Researcher: The target is a DpnD/PcfM-like protein from Butyrivibrio, possibly one domain of it: MATAKVNAKIELQFGDKAINEEQLISMAKNAYGKKDIKNLDIYVKPEESKAYYVVNNDITGNFDL

The starting antibody Fv, numbered sequentially along its heavy (H:) and light (L:) chains, is: VH: DVKLVESGGGLVKLGGSLKLSCAASGFTFSHALMSWVRQTPEKRLELVAVILAVGSDAYYPDTVKGRFTISRDNAQNTLYLQMSSLKSEDTALYYCARIVYGTGFAMLYWGQGTTLTVSS VL: DVVMTQTPLSLPVSLGDQASISCRSSQSLDNSFRGTSLHWYLQKPGQSPKLLIYKVSNRLSGVPDRFSGSGSGTDFTLKISRVEAEDLGVYFCSQSDLPTSTFGGGTKLEIK

Predicted starting complex, target first:
């Protein structure tokens, strides 16, 4: 049984912004707007100042970063 | 069975406008990531527009940005491409295509296309 | 802006020959957790393009096993082990980078 665990934090910094994983998930949930999420993929495009999401391997949307 | 049928192509003068339609059936259209792809007389394929399912946000390459508008009517299962300020370079066969997540965002389904000819 | 370059532009073959088509991208397409979104389409004469292989090497259902895709980074290959008359047409590679896609210039497979 593996007992070593890395306490990690990920923060994307670009331009004058800093956004972490929890914020990205929250932004995607708010943009999608429904509570039937079983799977969520987020593709972050800092050069576009946007992220794209795919809900349940099916429904695609985006949000501003 | 997934079916995509384009219509509205024709002959248009330089600087003119035309609206293409794509009737969709056989899948949940409101969930679909949809696109228009054109094939030039030289047979090159070029993506000209993508529309997302949620929010209906759209993407265009620089060659058509500001001149073309993709839109959708989820109640009628119809995809549109409004084209304006047409140039000779816009002469092509225009396909409606569905982009599918599970294929790595490949265009899994294509219509038969509708032809736009831009004359001087 | 990812440019896709295909070679050769025209590939004349005899039935039963092996065929090989090359696709090169202007930048690496490697994606370690989602796979590489490099796809191959076949456009038969008078028809629309049809997806043949997705994510480098995955054959779409109904595509014969004589078709195989391979490659990584910037260099990709489609092989046909024994060309049949139904394989004639133009082959396109493409890459997808949501929300965009770009296509290679095509390779015409024709019987001499």
């Amino acid at each position: 049984m593996a007992t070593a665990k890395v306490n990690a934090k990920i923060e994307l910094q670009f331009g004058d912004k800093a956004i972490n994983e929890e914020q990205l998930i929250s932004m995607a949930k708010n943009a999608y707007g429904k509570k039937d999420i079983k799977n969520l993929d987020i593709y972050v495009k800092p050069e576009e100042s946007k992220a794209y999401y795919v809900v349940n391997n099916d429904i695609t949307g985006n949000f501003d970063l | 069975d997934v079916k995509l049928v384009e219509s509205g192509g024709g002959l248009v003068k330089l600087g003119g406008s035309l609206k293409l339609s794509c009737a969709a059936s056989g899948f949940t259209f409101s969930h679909a990531l949809m696109s228009w792809v054109r094939q030039t007389p030289e047979k090159r394929l070029e993506l000209v527009a993508v529309i997302l399912a949620v929010g209906s946000d759209a993407y265009y390459p620089d060659t058509v940005k500001g001149r073309f508008t993709i839109s959708r009517d989820n109640a009628q299962n119809t995809l549109y491409l409004q084209m304006s300020s047409l140039k000779s370079e816009d002469t092509a066969l225009y396909y409606c295509a569905r982009i599918v997540y599970g294929t790595g965002f490949a265009m899994l389904y294509w219509g038969q296309g509708t032809t736009l000819t831009v004359s001087s | 802006d990812v440019v896709m370059t295909q070679t050769p532009l025209s590939l004349p073959v005899s039935l039963g020959d092996q065929a090989s088509i090359s696709c090169r991208s202007s930048q690496s397409l490697d994606n370690s957790f989602r796979g590489t979104s490099l796809h191959w389409y076949l456009q038969k004469p008078g028809q629309s393009p049809k997806l043949l292989i997705y994510k480098v090497s995955n054959r779409l259902s109904g595509v014969p096993d004589r078709f195989s895709g391979s490659g990584s980074g910037t260099d990709f290959t489609l092989k046909i082990s024994r060309v049949e008359a139904e394989d004639l047409g133009v082959y396109f590679c493409s890459q997808s980078d949501l929300p965009t896609s770009t296509f290679g210039g095509g390779t015409k497979l024709e019987i001499k």

Modeller: All structures and mutation effects here are computed predictions, not measurements.

Researcher: What does H:L33G/L:D97E do?

Modeller: It is predicted to be strongly deleterious. In the starting design, H:Leu33 in CDR-H1 grazes target Thr60, and L:Asp97 in CDR-L3 forms a salt bridge with target Lys45. The mutant cannot be placed confidently on the target. Glycine may loosen its loop, or the longer glutamate may misplace the charge, but their effects cannot be separated.

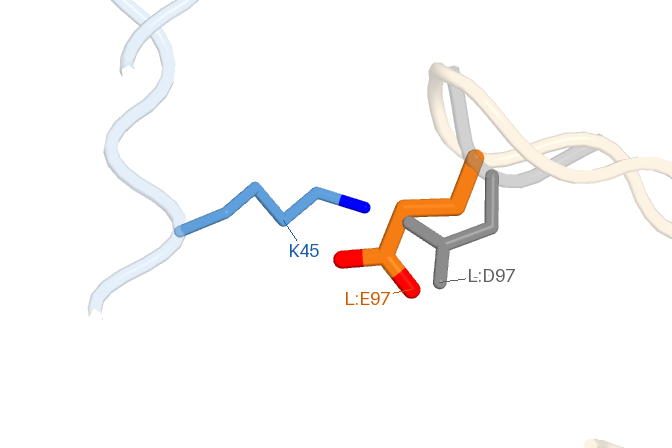
L:D97E beside target Lys45, with the old side chain gray, the new one orange and target residues blue. The close-ups each come from a single predicted structure, whose polar contacts are dashed; the text counts only contacts that most of the models share.

Researcher: And L:L98G, in CDR-L3?

Modeller: Predicted binding is greatly reduced. L:Leu98 rests against target Tyr52 while its backbone hydrogen-bonds to target Lys45. With glycine, no reliable binding mode emerges, probably because the hydrophobic contact is gone and the loop is more flexible.

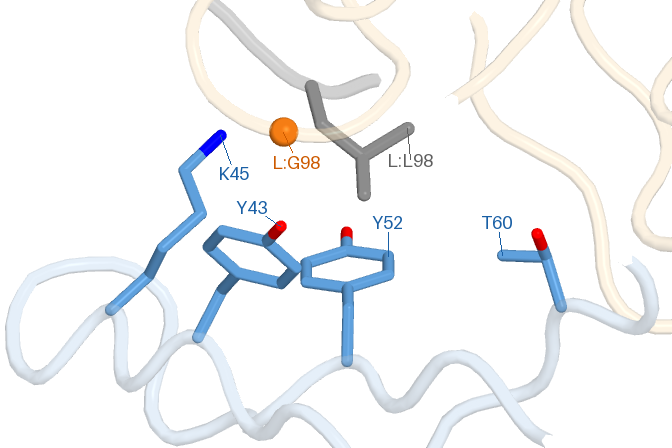
L:L98G with target Tyr43, Lys45, Tyr52 and Thr60.

Researcher: What about H:L52D/H:Y101F?

Modeller: That gives a large predicted loss. H:Leu52 in CDR-H2 lies across target Tyr52, Thr60, Gly61 and Asn62. H:Tyr101 in CDR-H3 hydrogen-bonds to target Asp41 and also contacts Val54 and Asn57. The mutations add a charge at the first site and remove a hydroxyl at the second. The resulting complex is too uncertain to show which matters.

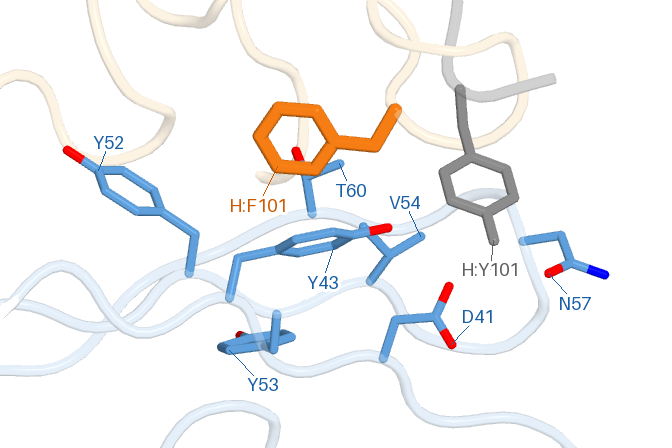
H:Y101F with target Asp41, Tyr43, Tyr52, Tyr53, Val54, Asn57 and Thr60.

Researcher: How does H:L52D fare alone?

Modeller: It too is predicted to bind far more weakly, again without a dependable structure, so aspartate alone suffices for a large loss. Covering the target's Tyr52 ring and neighbouring strand with a carboxylate would likely mean shedding water with little compensation.

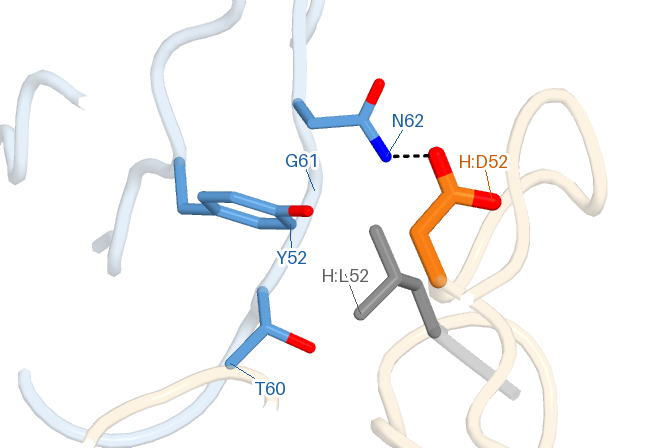
H:L52D with target Tyr52, Thr60, Gly61 and Asn62.

Researcher: And with glutamate there, in H:L52E/H:Y101F?

Modeller: Predicted binding is reduced, though less severely than in the aspartate designs. The binder's position is still unresolved. Glutamate's extra methylene might replace a little of leucine's nonpolar surface, but the contribution of H:Y101F remains unknown.

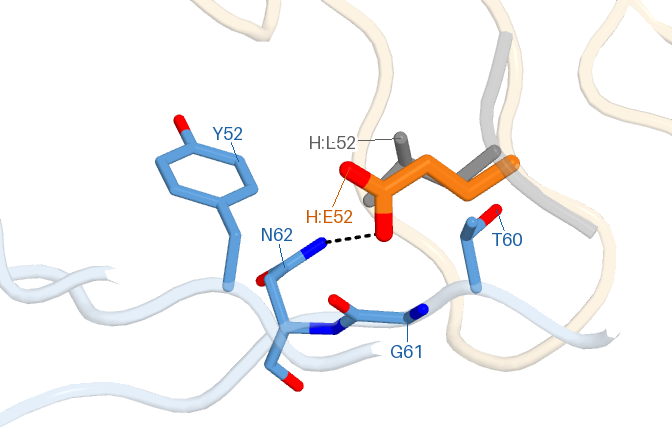
H:L52E with target Tyr52, Thr60, Gly61 and Asn62.

Researcher: What happens with an uncharged residue, H:L52S?

Modeller: It is predicted to be strongly deleterious, and no convincing complex forms. Charge therefore seems to be only part of the problem. Small, polar serine probably cannot cover the target patch from Tyr52 to Asn62 as leucine does.

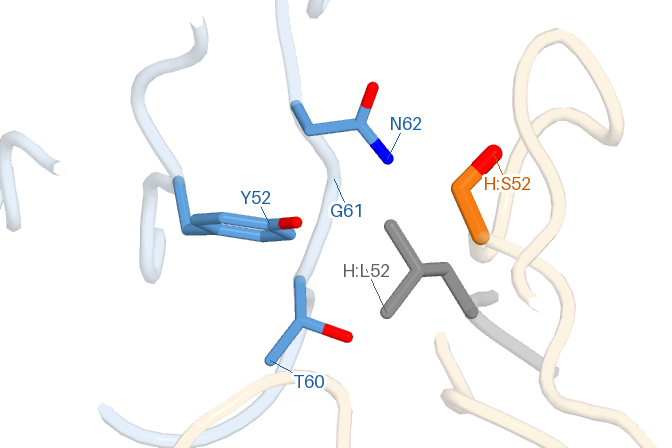
H:L52S with target Tyr52, Thr60, Gly61 and Asn62.

Researcher: What about the neighbouring position, H:A53H?

Modeller: That is a predicted loss. H:Ala53 makes a backbone-to-backbone hydrogen bond with target Thr60, holding CDR-H2 close against a strand. Histidine could make the same bond in principle, but its ring may crowd that approach. The mutant's placement is too doubtful to confirm this.

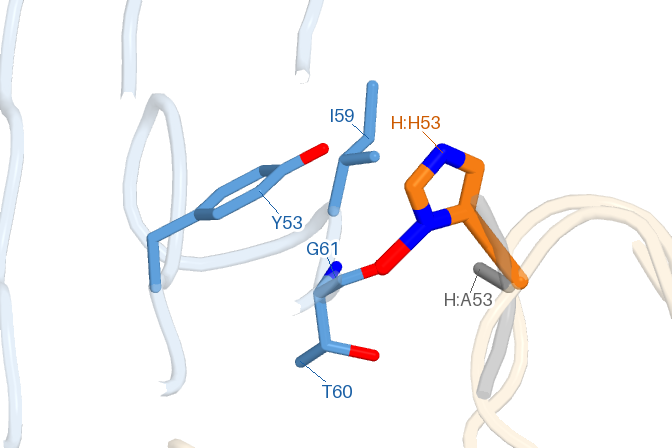
H:A53H with target Tyr53, Ile59, Thr60 and Gly61.

Researcher: How about two serines in CDR-L3, L:D97S/L:P99S?

Modeller: The design is predicted to bind more weakly. L:Ser97 has no lasting contact to replace the salt bridge with target Lys45. L:Pro99 sits against target Tyr52, whereas L:Ser99 only brushes Lys45. The backbone bond from L:Leu98 to Lys45 also goes, as does the contact of H:Phe105 with target Val54. H:Tyr101 gains packing and a hydrogen bond with target Tyr43, and L:Phe33 meets target Asp41, but these apparently do not compensate.

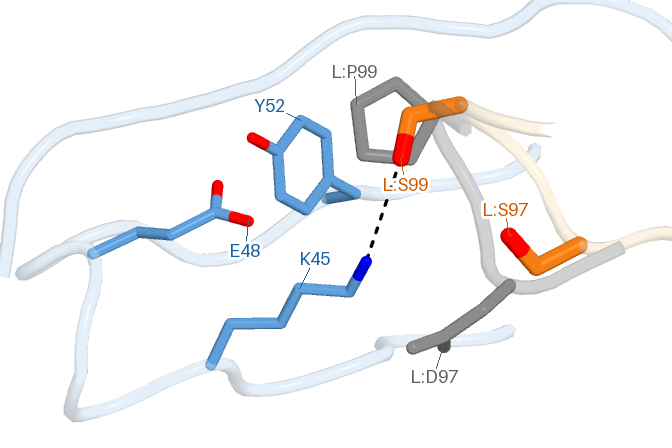
L:D97S/L:P99S with target Lys45, Glu48 and Tyr52.

Researcher: What does H:D57N/H:F105R do?

Modeller: Predicted binding falls sharply. H:Asp57 in CDR-H2 forms a salt bridge with target Lys50 and a hydrogen bond with Asn62, while H:Phe105 in CDR-H3 leans on target Tyr43 and Val54. Asparagine lacks the charge for that bridge, and arginine brings a charge to a largely nonpolar patch. Either could be responsible, and there is no trustworthy structure to consult.

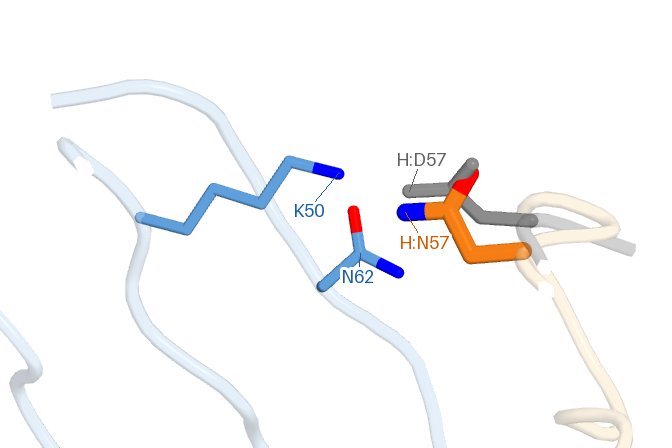
H:D57N with target Lys50 and Asn62.

Researcher: And H:F105Q by itself?

Modeller: It is predicted to be roughly neutral. Glutamine keeps no stable contact with target Tyr43 or Val54. However, H:Tyr101 now packs against and hydrogen-bonds to Tyr43, and L:Phe33 reaches target Asp41, which may offset the missing ring. The mutation is not carried forward.

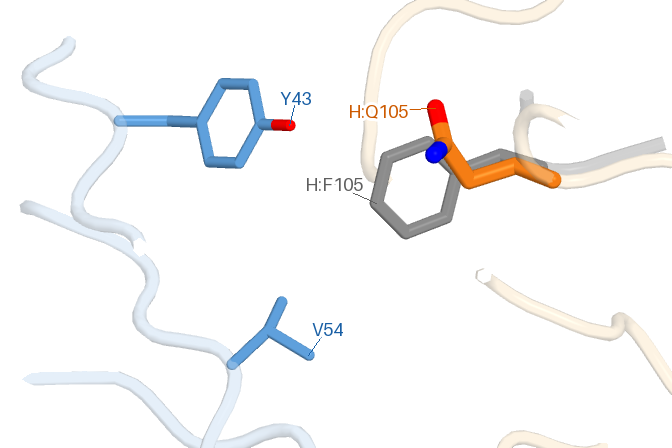
H:F105Q with target Tyr43 and Val54.

Researcher: What about H:D57Q/L:P99W?

Modeller: The pair is predicted to be deleterious, with the binding mode left uncertain. Glutamine cannot retain the salt bridge to target Lys50, and tryptophan may be too bulky where proline meets target Tyr52. Neither is isolated, so the starting design simply remains the running best.

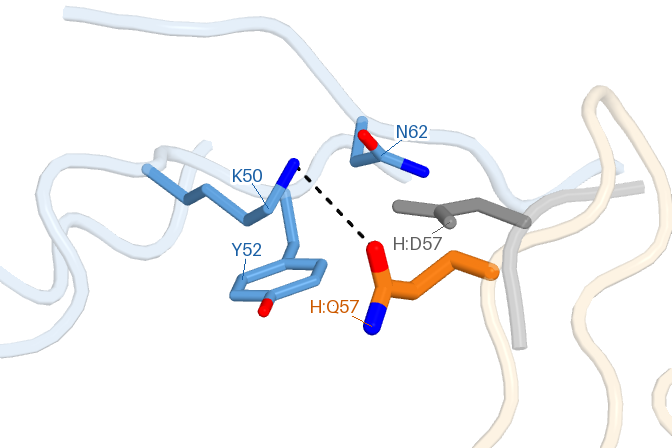
H:D57Q with target Lys50, Tyr52 and Asn62.

Researcher: How does H:Y101K/L:L98Y compare?

Modeller: It is a predicted gain and becomes the running best. H:Lys101 replaces tyrosine's hydrogen bond to target Asp41 with a salt bridge, still contacts Val54 and Asn57, and adds a hydrogen bond to Asn57. L:Tyr98 keeps leucine's contacts with target Tyr52 and Lys45, extends to Tyr43, Val54 and Thr60, and hydrogen-bonds to the Tyr53 backbone. H:Leu33 and H:Ala53 also engage target Thr60 more fully, although H:Asp57 loses its bridge to Lys50. Both charge pairing and wider aromatic packing plausibly help, so the credit belongs to the pair.

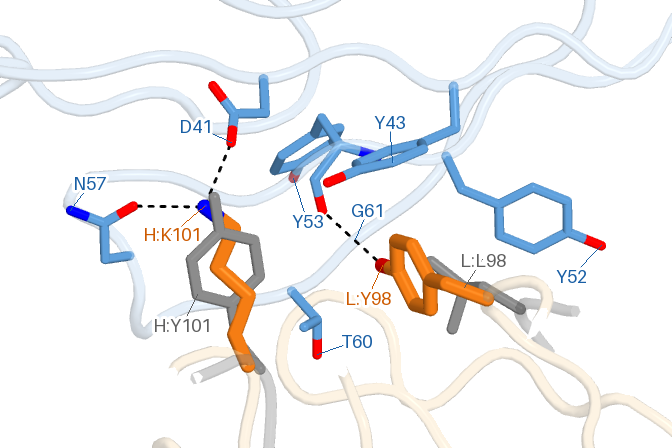
H:Y101K/L:L98Y with target Asp41, Tyr43, Tyr52, Tyr53, Asn57, Thr60 and Gly61.

Researcher: On that background, what does L:P99A do?

Modeller: Predicted binding is greatly reduced, and the model no longer settles on a complex. Proline both touches target Tyr52 and restricts the CDR-L3 backbone, so it may hold neighbouring L:Asp97 and L:Tyr98 in place. Alanine offers less surface and less restraint.

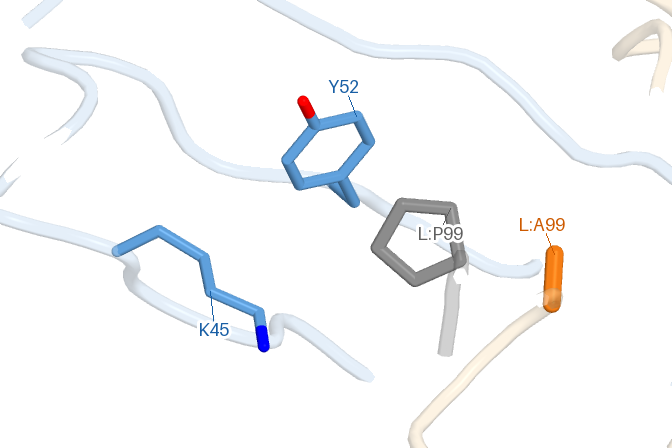
L:P99A with target Lys45 and Tyr52.

Researcher: And H:L52F, keeping L:Pro99?

Modeller: It is predicted to bind more tightly and takes over as the running best. Phenylalanine touches the same target residues as leucine, namely Tyr52, Thr60, Gly61 and Asn62, perhaps covering them better with its flat ring. A preference for nonpolar bulk would also fit the aspartate, glutamate and serine results. Nearby, H:Asp57 regains its bridge to target Lys50 and trades packing on Asn62 for a backbone hydrogen bond, though it now lies near the like-charged target Asp64.

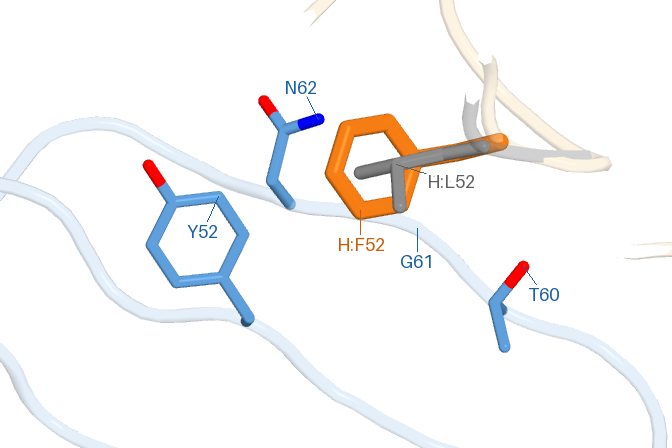
H:L52F with target Tyr52, Thr60, Gly61 and Asn62.

Researcher: What happens if that design takes L:Y98M?

Modeller: There is a large predicted loss. Methionine retains contact with target Tyr43 and Tyr52 and the backbone bond to Lys45, but gives up Val54, Thr60 and the hydrogen bond to Tyr53. H:Asp57 also loses its backbone bond to target Asn62, while H:His31 gains packing on target Asp58. This suggests that tyrosine's ring and hydroxyl supply something a flexible hydrophobic chain cannot.

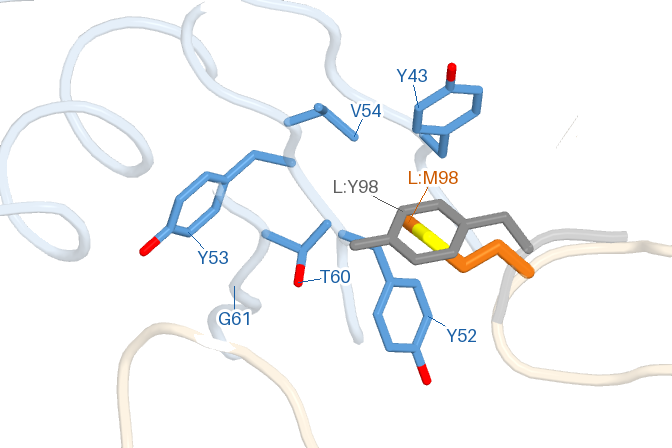
L:Y98M with target Tyr43, Tyr52, Tyr53, Val54, Thr60 and Gly61.

Researcher: Which design is best overall?

Modeller: The one carrying H:L52F/H:Y101K/L:L98Y, which has a confidently modelled interface and is predicted to bind far more tightly than the start: VH: DVKLVESGGGLVKLGGSLKLSCAASGFTFSHALMSWVRQTPEKRLELVAVIFAVGSDAYYPDTVKGRFTISRDNAQNTLYLQMSSLKSEDTALYYCARIVKGTGFAMLYWGQGTTLTVSS VL: DVVMTQTPLSLPVSLGDQASISCRSSQSLDNSFRGTSLHWYLQKPGQSPKLLIYKVSNRLSGVPDRFSGSGSGTDFTLKISRVEAEDLGVYFCSQSDYPTSTFGGGTKLEIK

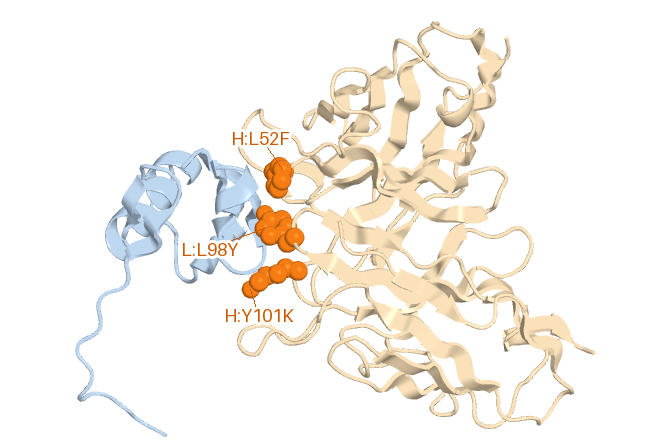
The final complex, with the target pale blue, the binder pale orange and side chains that differ from the start as orange spheres.

Researcher: So what does this target want from a binder?

Modeller: The predictions favor aromatic side chains over the target's strands around Tyr52 and Thr60, with phenylalanine at H:52 and tyrosine at L:98, supported by proline at L:99. They favor a small H:Ala53, whose backbone bonds to target Thr60 alongside that of H:Val54. Complementary charges surround this core: H:Lys101 and L:Arg34 meet target Asp41, L:Asp97 meets Lys45, and H:Asp57 meets Lys50, although no single mutation tests these bridges. H:105 tolerates glutamine, at least in the starting design. The predictions argue against acidic or small polar residues at H:52, histidine at H:53, glycine or methionine at L:98, and replacing L:Pro99.